Antibody Fv substitutions at the surface of Mycoplasma genitalium GroES

The target, co-chaperonin GroES: MNITPIHDNVLVSLVESNKEEVSKKGIITSLASNDKSDANANKGIVIALGAGPAYGKTEKPKYAFGVGDIIYFKEYSGISFENEGNKYKIIGFEDVLAFEKPESGKQRKR

The starting Fv: VH: EVQLVESGGGLVKPGGSLRLSCAASGFTFSSYWMHWVRQTPEKRLEWVATIRSKKGKTYFPDSVKGRFTISRDNAKNSLYLQMNSLRAEDTAVYYCARSLIRGDVPFLQPMAVWGQGTTVTVSS VL: DIVMTQTPLSLSVTPGQPASISCKSSQRVTTVITSNLLNWYLQKPGQSPQLLIYYASSRFSGVPDRFSGSGSGTDFTLKISRVEAEDVGVYYCMQSTNQSLTFGGGTKVEIK

Folding the sequences together gives this model.
Amino acid sequence: MNITPIHDNVLVSLVESNKEEVSKKGIITSLASNDKSDANANKGIVIALGAGPAYGKTEKPKYAFGVGDIIYFKEYSGISFENEGNKYKIIGFEDVLAFEKPESGKQRKR
Amino acid sequence: EVQLVESGGGLVKPGGSLRLSCAASGFTFSSYWMHWVRQTPEKRLEWVATIRSKKGKTYFPDSVKGRFTISRDNAKNSLYLQMNSLRAEDTAVYYCARSLIRGDVPFLQPMAVWGQGTTVTVSS
Amino acid sequence: DIVMTQTPLSLSVTPGQPASISCKSSQRVTTVITSNLLNWYLQKPGQSPQLLIYYASSRFSGVPDRFSGSGSGTDFTLKISRVEAEDVGVYYCMQSTNQSLTFGGGTKVEIK
């Protein structure tokens, strides 16, 4: 796959083990969702960032996050597509609500 | 806490076989790509094998392709390296490593968390 | 195969002074994703390698901000703005393209 986001768009890989979690999520979605942190449709991993300025601007945004980071974004934003059984979205920078760094091996149990 | 504990290292003669194991805990094992990396007596680091988070797709450098097999058991949180037709140049400390990115992404990733290593010595 | 060449092979640094390590690849390490696919590791004496910098410039969790990575294409640099005693060890770069994972030969950093 060779997709390059333009302007301030972000290419996102939606989360992981789709077969197992899609099955459980399908059943749970009809009843009510309590906690879906690892299967969230509004959570994903940054694959690529747009290098150009945002539309109507002369400077590109200063991203607080980078490739490999986890982002949380507005539901139903951007476009979705599949490639080799993996799900992706392309969203605008303004639709990103939060980020976190990839998990380390040194975190305490909580 | 994330832990990776390798075992199965030892002394083996050239042409022999050895199976390494890695016990994983403290994270969702099935969500991560896993690697084996070795460090030679000269302190060079060499990638040995990678297995994708979903069972199936594996990656090897030419130096071990056809001799080594990597596998995983997601139910047991375990990673394995089967090493056959061992050579003196396979002598190293073998590390189990977890990938950086959580999820079944379709590309090779860097190692983010490393175990303590197990020593393999191939000599007559 | 992509060959990763690190310079210098060793570096003696006065505490509190900056240090800089170069990593050059035989081919571009920018592939399917738009980020530079170069990573930096530190192996402290008696320890396993630990990730410092991923994708050229992103600091891994828990890594102090005195460590910074830069570069693109074939030329990459790790900088330590103020070297501390705990920074002693061997630093390795590694490329992570969609074909292979290849380490540099290492740069030993010690305090003089």

The site included a strand surface around I45, I47 and L49, with V67 and G68 nearby, the N-terminal residues M1 to T4, and the C-terminal stretch from K101 to R108. Below, HC and LC mark the antibody's heavy and light chain residues, numbered sequentially along each chain, and residues without a chain label belong to GroES. All structures and binding effects were computed, and none was checked by experiment. The starting Fv, which the model could not place reliably on GroES, served as the first working design.

1. LC T34G, in CDR-L1, left predicted binding about where it was. Glycine removed a branched hydroxyl side chain and allowed more backbone freedom, but neither version had a trustworthy pose from which to read contacts. The substitution was not kept.

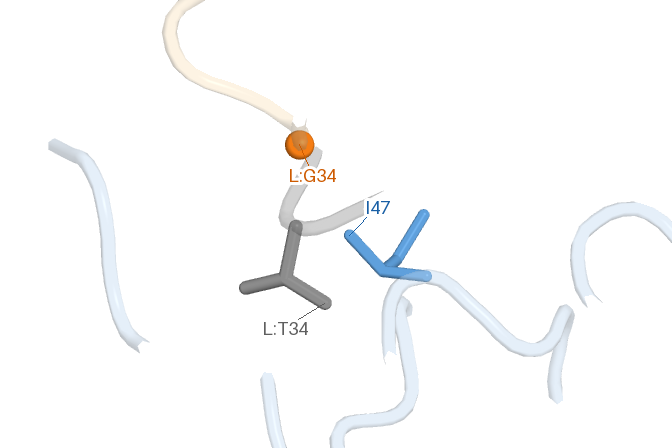
LC T34G near GroES I47, with the old binder laid onto the new pose, the old side chain in gray, the new residue in orange and the target in blue. In every panel, a dashed line is a polar contact in that particular model; only those that persist from model to model count as bonds in the text.

2. HC V113T, in CDR-H3, made no real difference to the prediction. Threonine is shaped much like valine, with a hydroxyl replacing one methyl. The complex remained uncertain, and the starting Fv stayed the working design.

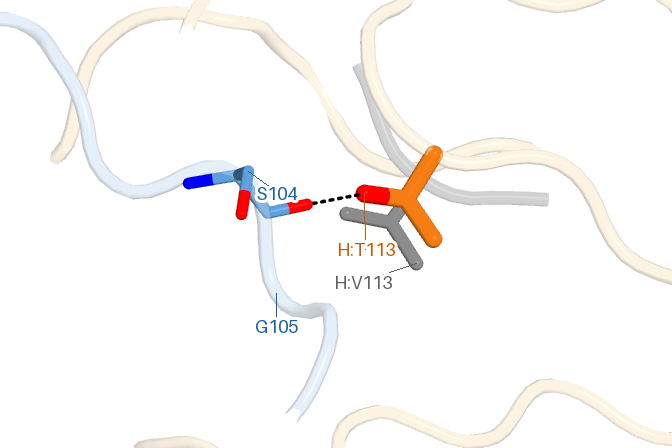
HC V113T with GroES S104 and G105.

3. With HC V105L, also in CDR-H3, computed binding went down. Leucine is longer and branches farther from the backbone, but without a dependable pose the loss could not be traced to a contact. Valine was retained.

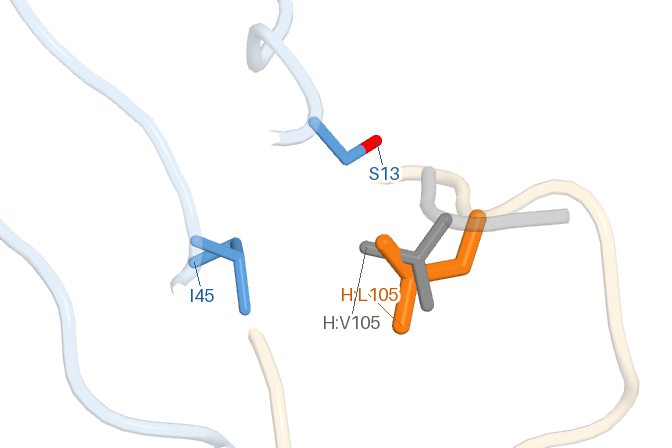
HC V105L with GroES S13 and I45.

4. LC S35V, in CDR-L1, was predicted to impair binding. It exchanged a small hydrogen-bonding side chain for a branched hydrophobic one. Placement on the target was again too uncertain to show why that mattered, and the candidate was dropped.

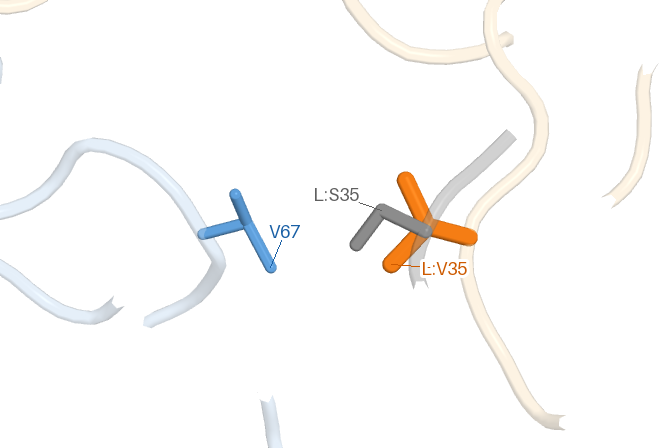
LC S35V beside GroES V67.

5. HC D104Y, in CDR-H3, raised predicted affinity sharply. The Fv now adopted a well-defined pose, in which HC Y104 packed against N86 and hydrogen bonded through its backbone to S13. A backbone bond does not require tyrosine, so the ring may have helped seat the loop, and removing a negative charge near E16 may have helped too. This became the working design.

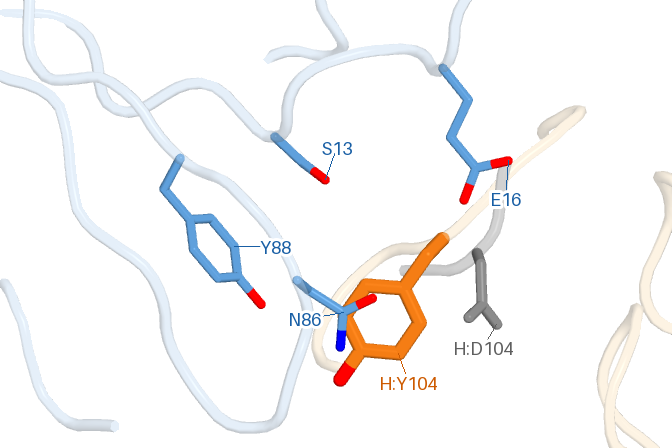
HC D104Y among GroES S13, E16, N86 and Y88.

6. HC L100H, in CDR-H3, came out far behind in the prediction. The leucine had rested against P102, and with histidine the model lost its clear placement of the Fv. Proline offers a nonpolar ring, which probably suited an aliphatic partner better than a polar imidazole. Leucine stayed.

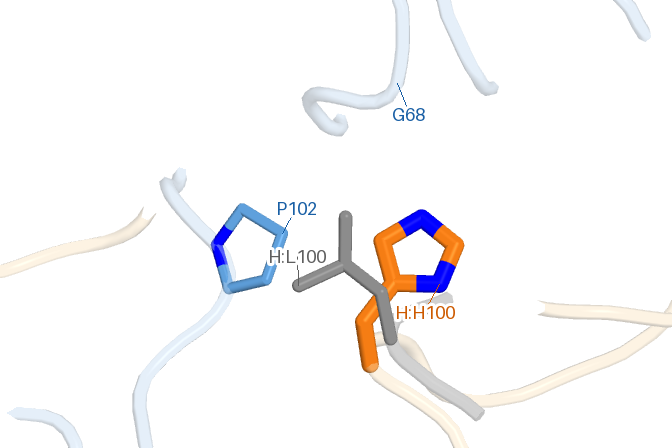
HC L100H with GroES G68 and P102.

7. For HC A112G/LC T34G, computed binding went down slightly. HC position 112, in CDR-H3, had no consistent target contact either way, while LC position 34 lost a glancing touch on L49. Neighboring LC V32 and LC I33 gained contacts with the target's N-terminus, but the salt bridge from HC K54 to E16 disappeared. Two glycines may have loosened the loops, though neither could be blamed individually. The pair was set aside.

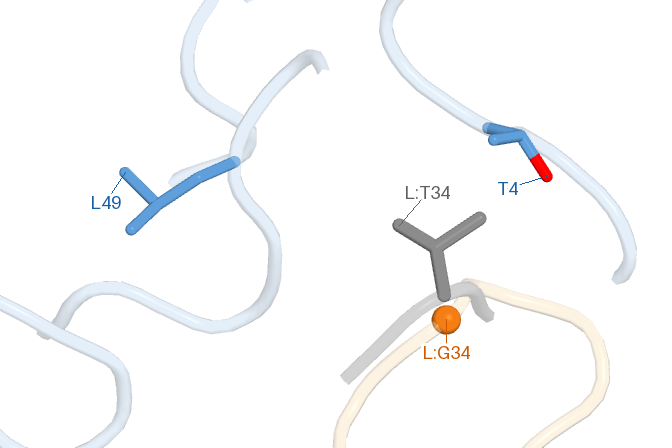
LC T34G with GroES T4 and L49.

8. HC S31D, in CDR-H1, made the Fv slightly less likely to bind, by the model. Neither residue engaged GroES steadily, so any effect was probably indirect. The HC framework gained contacts with K106, R108 and R110, while the HC K54 salt bridge and a hydrogen bond from LC S35 to the I47 backbone were lost. Serine was kept.

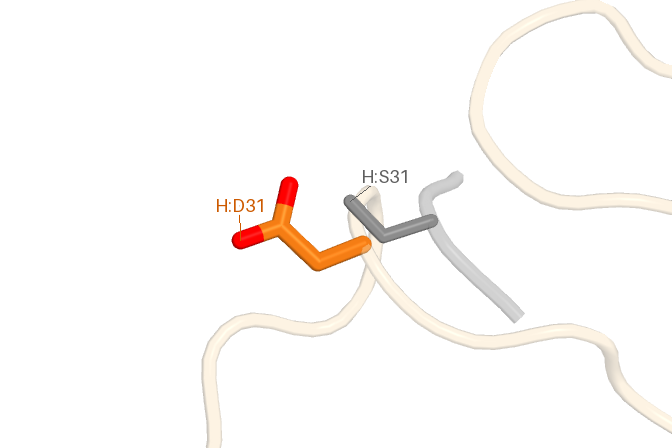
HC S31D, with no GroES residue close enough to be drawn.

9. LC I33F, in CDR-L1, came out about level with the working design in the prediction. Isoleucine had only grazed T4, whereas phenylalanine lay against M1 and I47. New HC hydrogen bonds reached N86, K106 and R110, but LC S35 lost its bond to I47. The added contacts brought no evident net benefit, and the substitution was not carried forward.

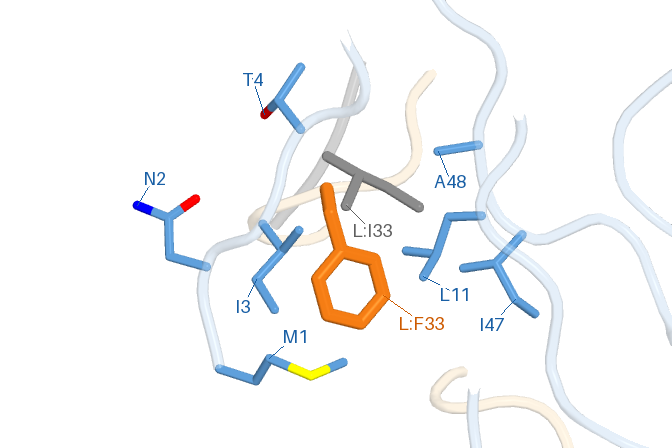
LC I33F with GroES M1 to T4, L11, I47 and A48.

10. Predicted affinity fell steeply with LC Y55K/F60K, both in CDR-L2. LC Y55 had covered V67 and G68, and LC F60 had leaned on S104. With two lysines, no reliable pose remained. Flexible, charged side chains were probably poor replacements for these flat packing surfaces, although their separate effects were unknown. Both aromatics were retained.

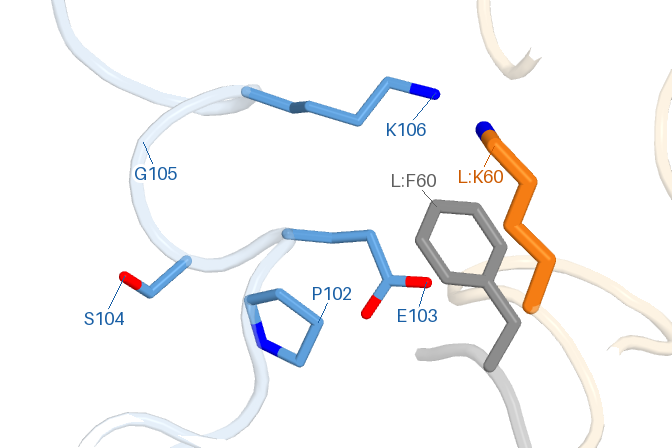
LC F60K alongside GroES P102 to K106.

11. LC Y55W was predicted to impair binding severely. Tyrosine's fit against V67 and G68 gave way to an uncertain complex, even though the position remained aromatic. The larger indole may not have fitted, or the tyrosine hydroxyl may have mattered in a way the contacts did not reveal. The working design was unchanged.

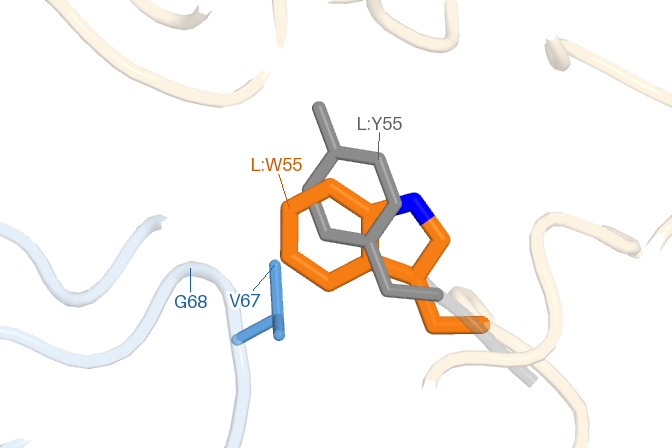
LC Y55W with GroES V67 and G68.

12. LC V32P, in CDR-L1, nudged computed binding up. Valine had brushed I3, and proline instead packed against N2. LC I33 now met M1, while LC T34 contacted V67 and hydrogen bonded to the I47 backbone as LC S35 let go of it. Proline's restricted backbone may have favored this arrangement of the loop. The substitution joined HC D104Y in the working design.

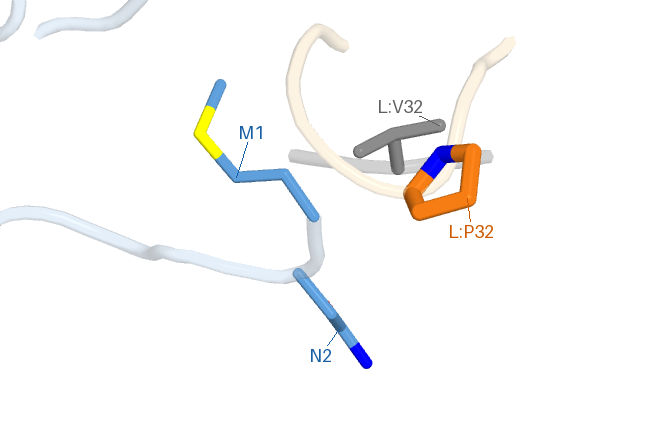
LC V32P beside GroES M1 and N2.

13. HC V113Y probably lowered predicted affinity. Valine had made only marginal contact with S104, whereas tyrosine lay along S104, G105 and Q107 and hydrogen bonded to the G105 backbone. Salt bridges formed from HC E1 to R108 and from HC R102 to E103, but HC R102 also approached the like-charged K24, and HC K54 lost E16. Those costs may have outweighed the gains. Valine stayed.

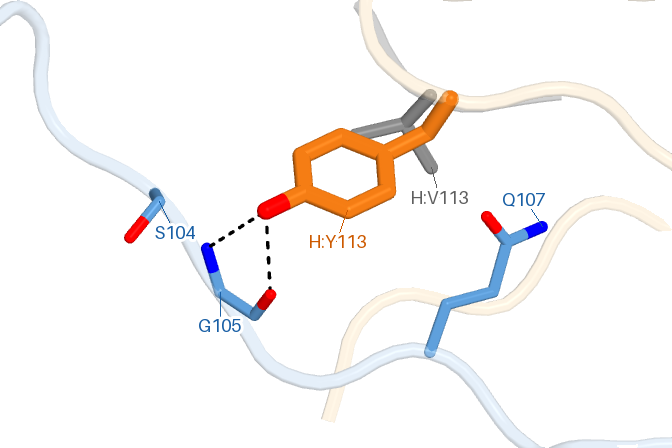
HC V113Y with GroES S104, G105 and Q107.

14. HC S30F/LC P32Y came out ahead in the prediction. In CDR-H1, HC F30 reached E21, where serine had made no lasting contact. LC Y32 kept proline's contact with N2, added M1, I3, L11, I47 and A48, and hydrogen bonded to the M1 backbone. That largely hydrophobic patch plausibly suited a broad ring. LC I33 shifted from M1 to T4, LC T34 moved its hydrogen bond from the I47 backbone to that of L49 and met A51, and HC V105 lost I45. Neither substitution was tried alone, so the credit could not be divided. Both were kept.

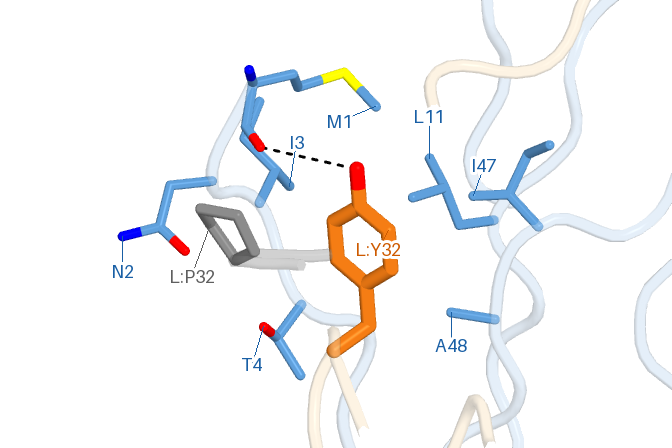
LC P32Y with GroES M1 to T4, L11, I47 and A48, the old binder laid onto the new pose.

The best design overall was candidate 14, carrying HC S30F/D104Y and LC V32Y relative to the start. It had a confidently modeled interface and far better predicted binding than the starting Fv.

Its sequence: VH: EVQLVESGGGLVKPGGSLRLSCAASGFTFFSYWMHWVRQTPEKRLEWVATIRSKKGKTYFPDSVKGRFTISRDNAKNSLYLQMNSLRAEDTAVYYCARSLIRGYVPFLQPMAVWGQGTTVTVSS VL: DIVMTQTPLSLSVTPGQPASISCKSSQRVTTYITSNLLNWYLQKPGQSPQLLIYYASSRFSGVPDRFSGSGSGTDFTLKISRVEAEDVGVYYCMQSTNQSLTFGGGTKVEIK

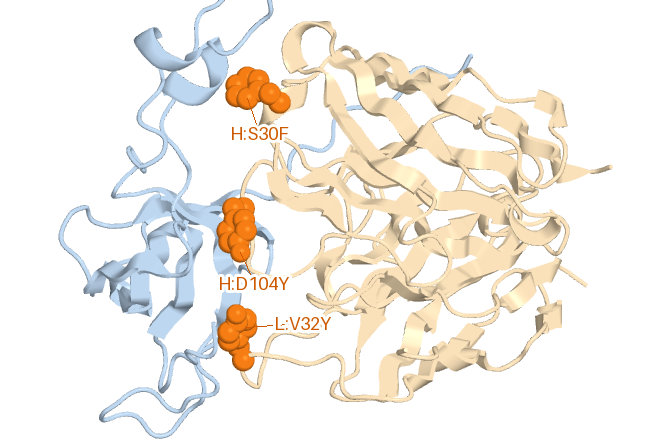
The final complex, with GroES in pale blue, the Fv in pale orange and the side chains that differ from the start as orange spheres.

Against this target, the predictions favored an uncharged, largely hydrophobic CDR-H3 tip. Tyrosine at HC 104, beside S13 and N86, gave the largest gain. HC I101, V105, P106 and F107 covered the surface around GroES I45, I47 and V67, and leucine suited HC 100 against P102. On the light chain, the model preferred tyrosine at LC 55 over V67 and G68. It also favored aromatics at LC 32 and HC 30 as a pair, facing the N-terminal patch and E21 respectively. Polar contacts completed the final interface: LC T34 and LC S35 bonded to target backbone, LC Y54 to D69 and K101, and HC K54 and HC R102 paired with E16 and E21.

The predictions argued most strongly against histidine at HC 100, tryptophan at LC 55 and paired lysines in CDR-L2. Extra contacts with the target's C-terminal tail did not by themselves signal improvement, and all three candidates that kept a clear pose but lost the HC K54 salt bridge appeared to slip, so that pairing looked worth preserving.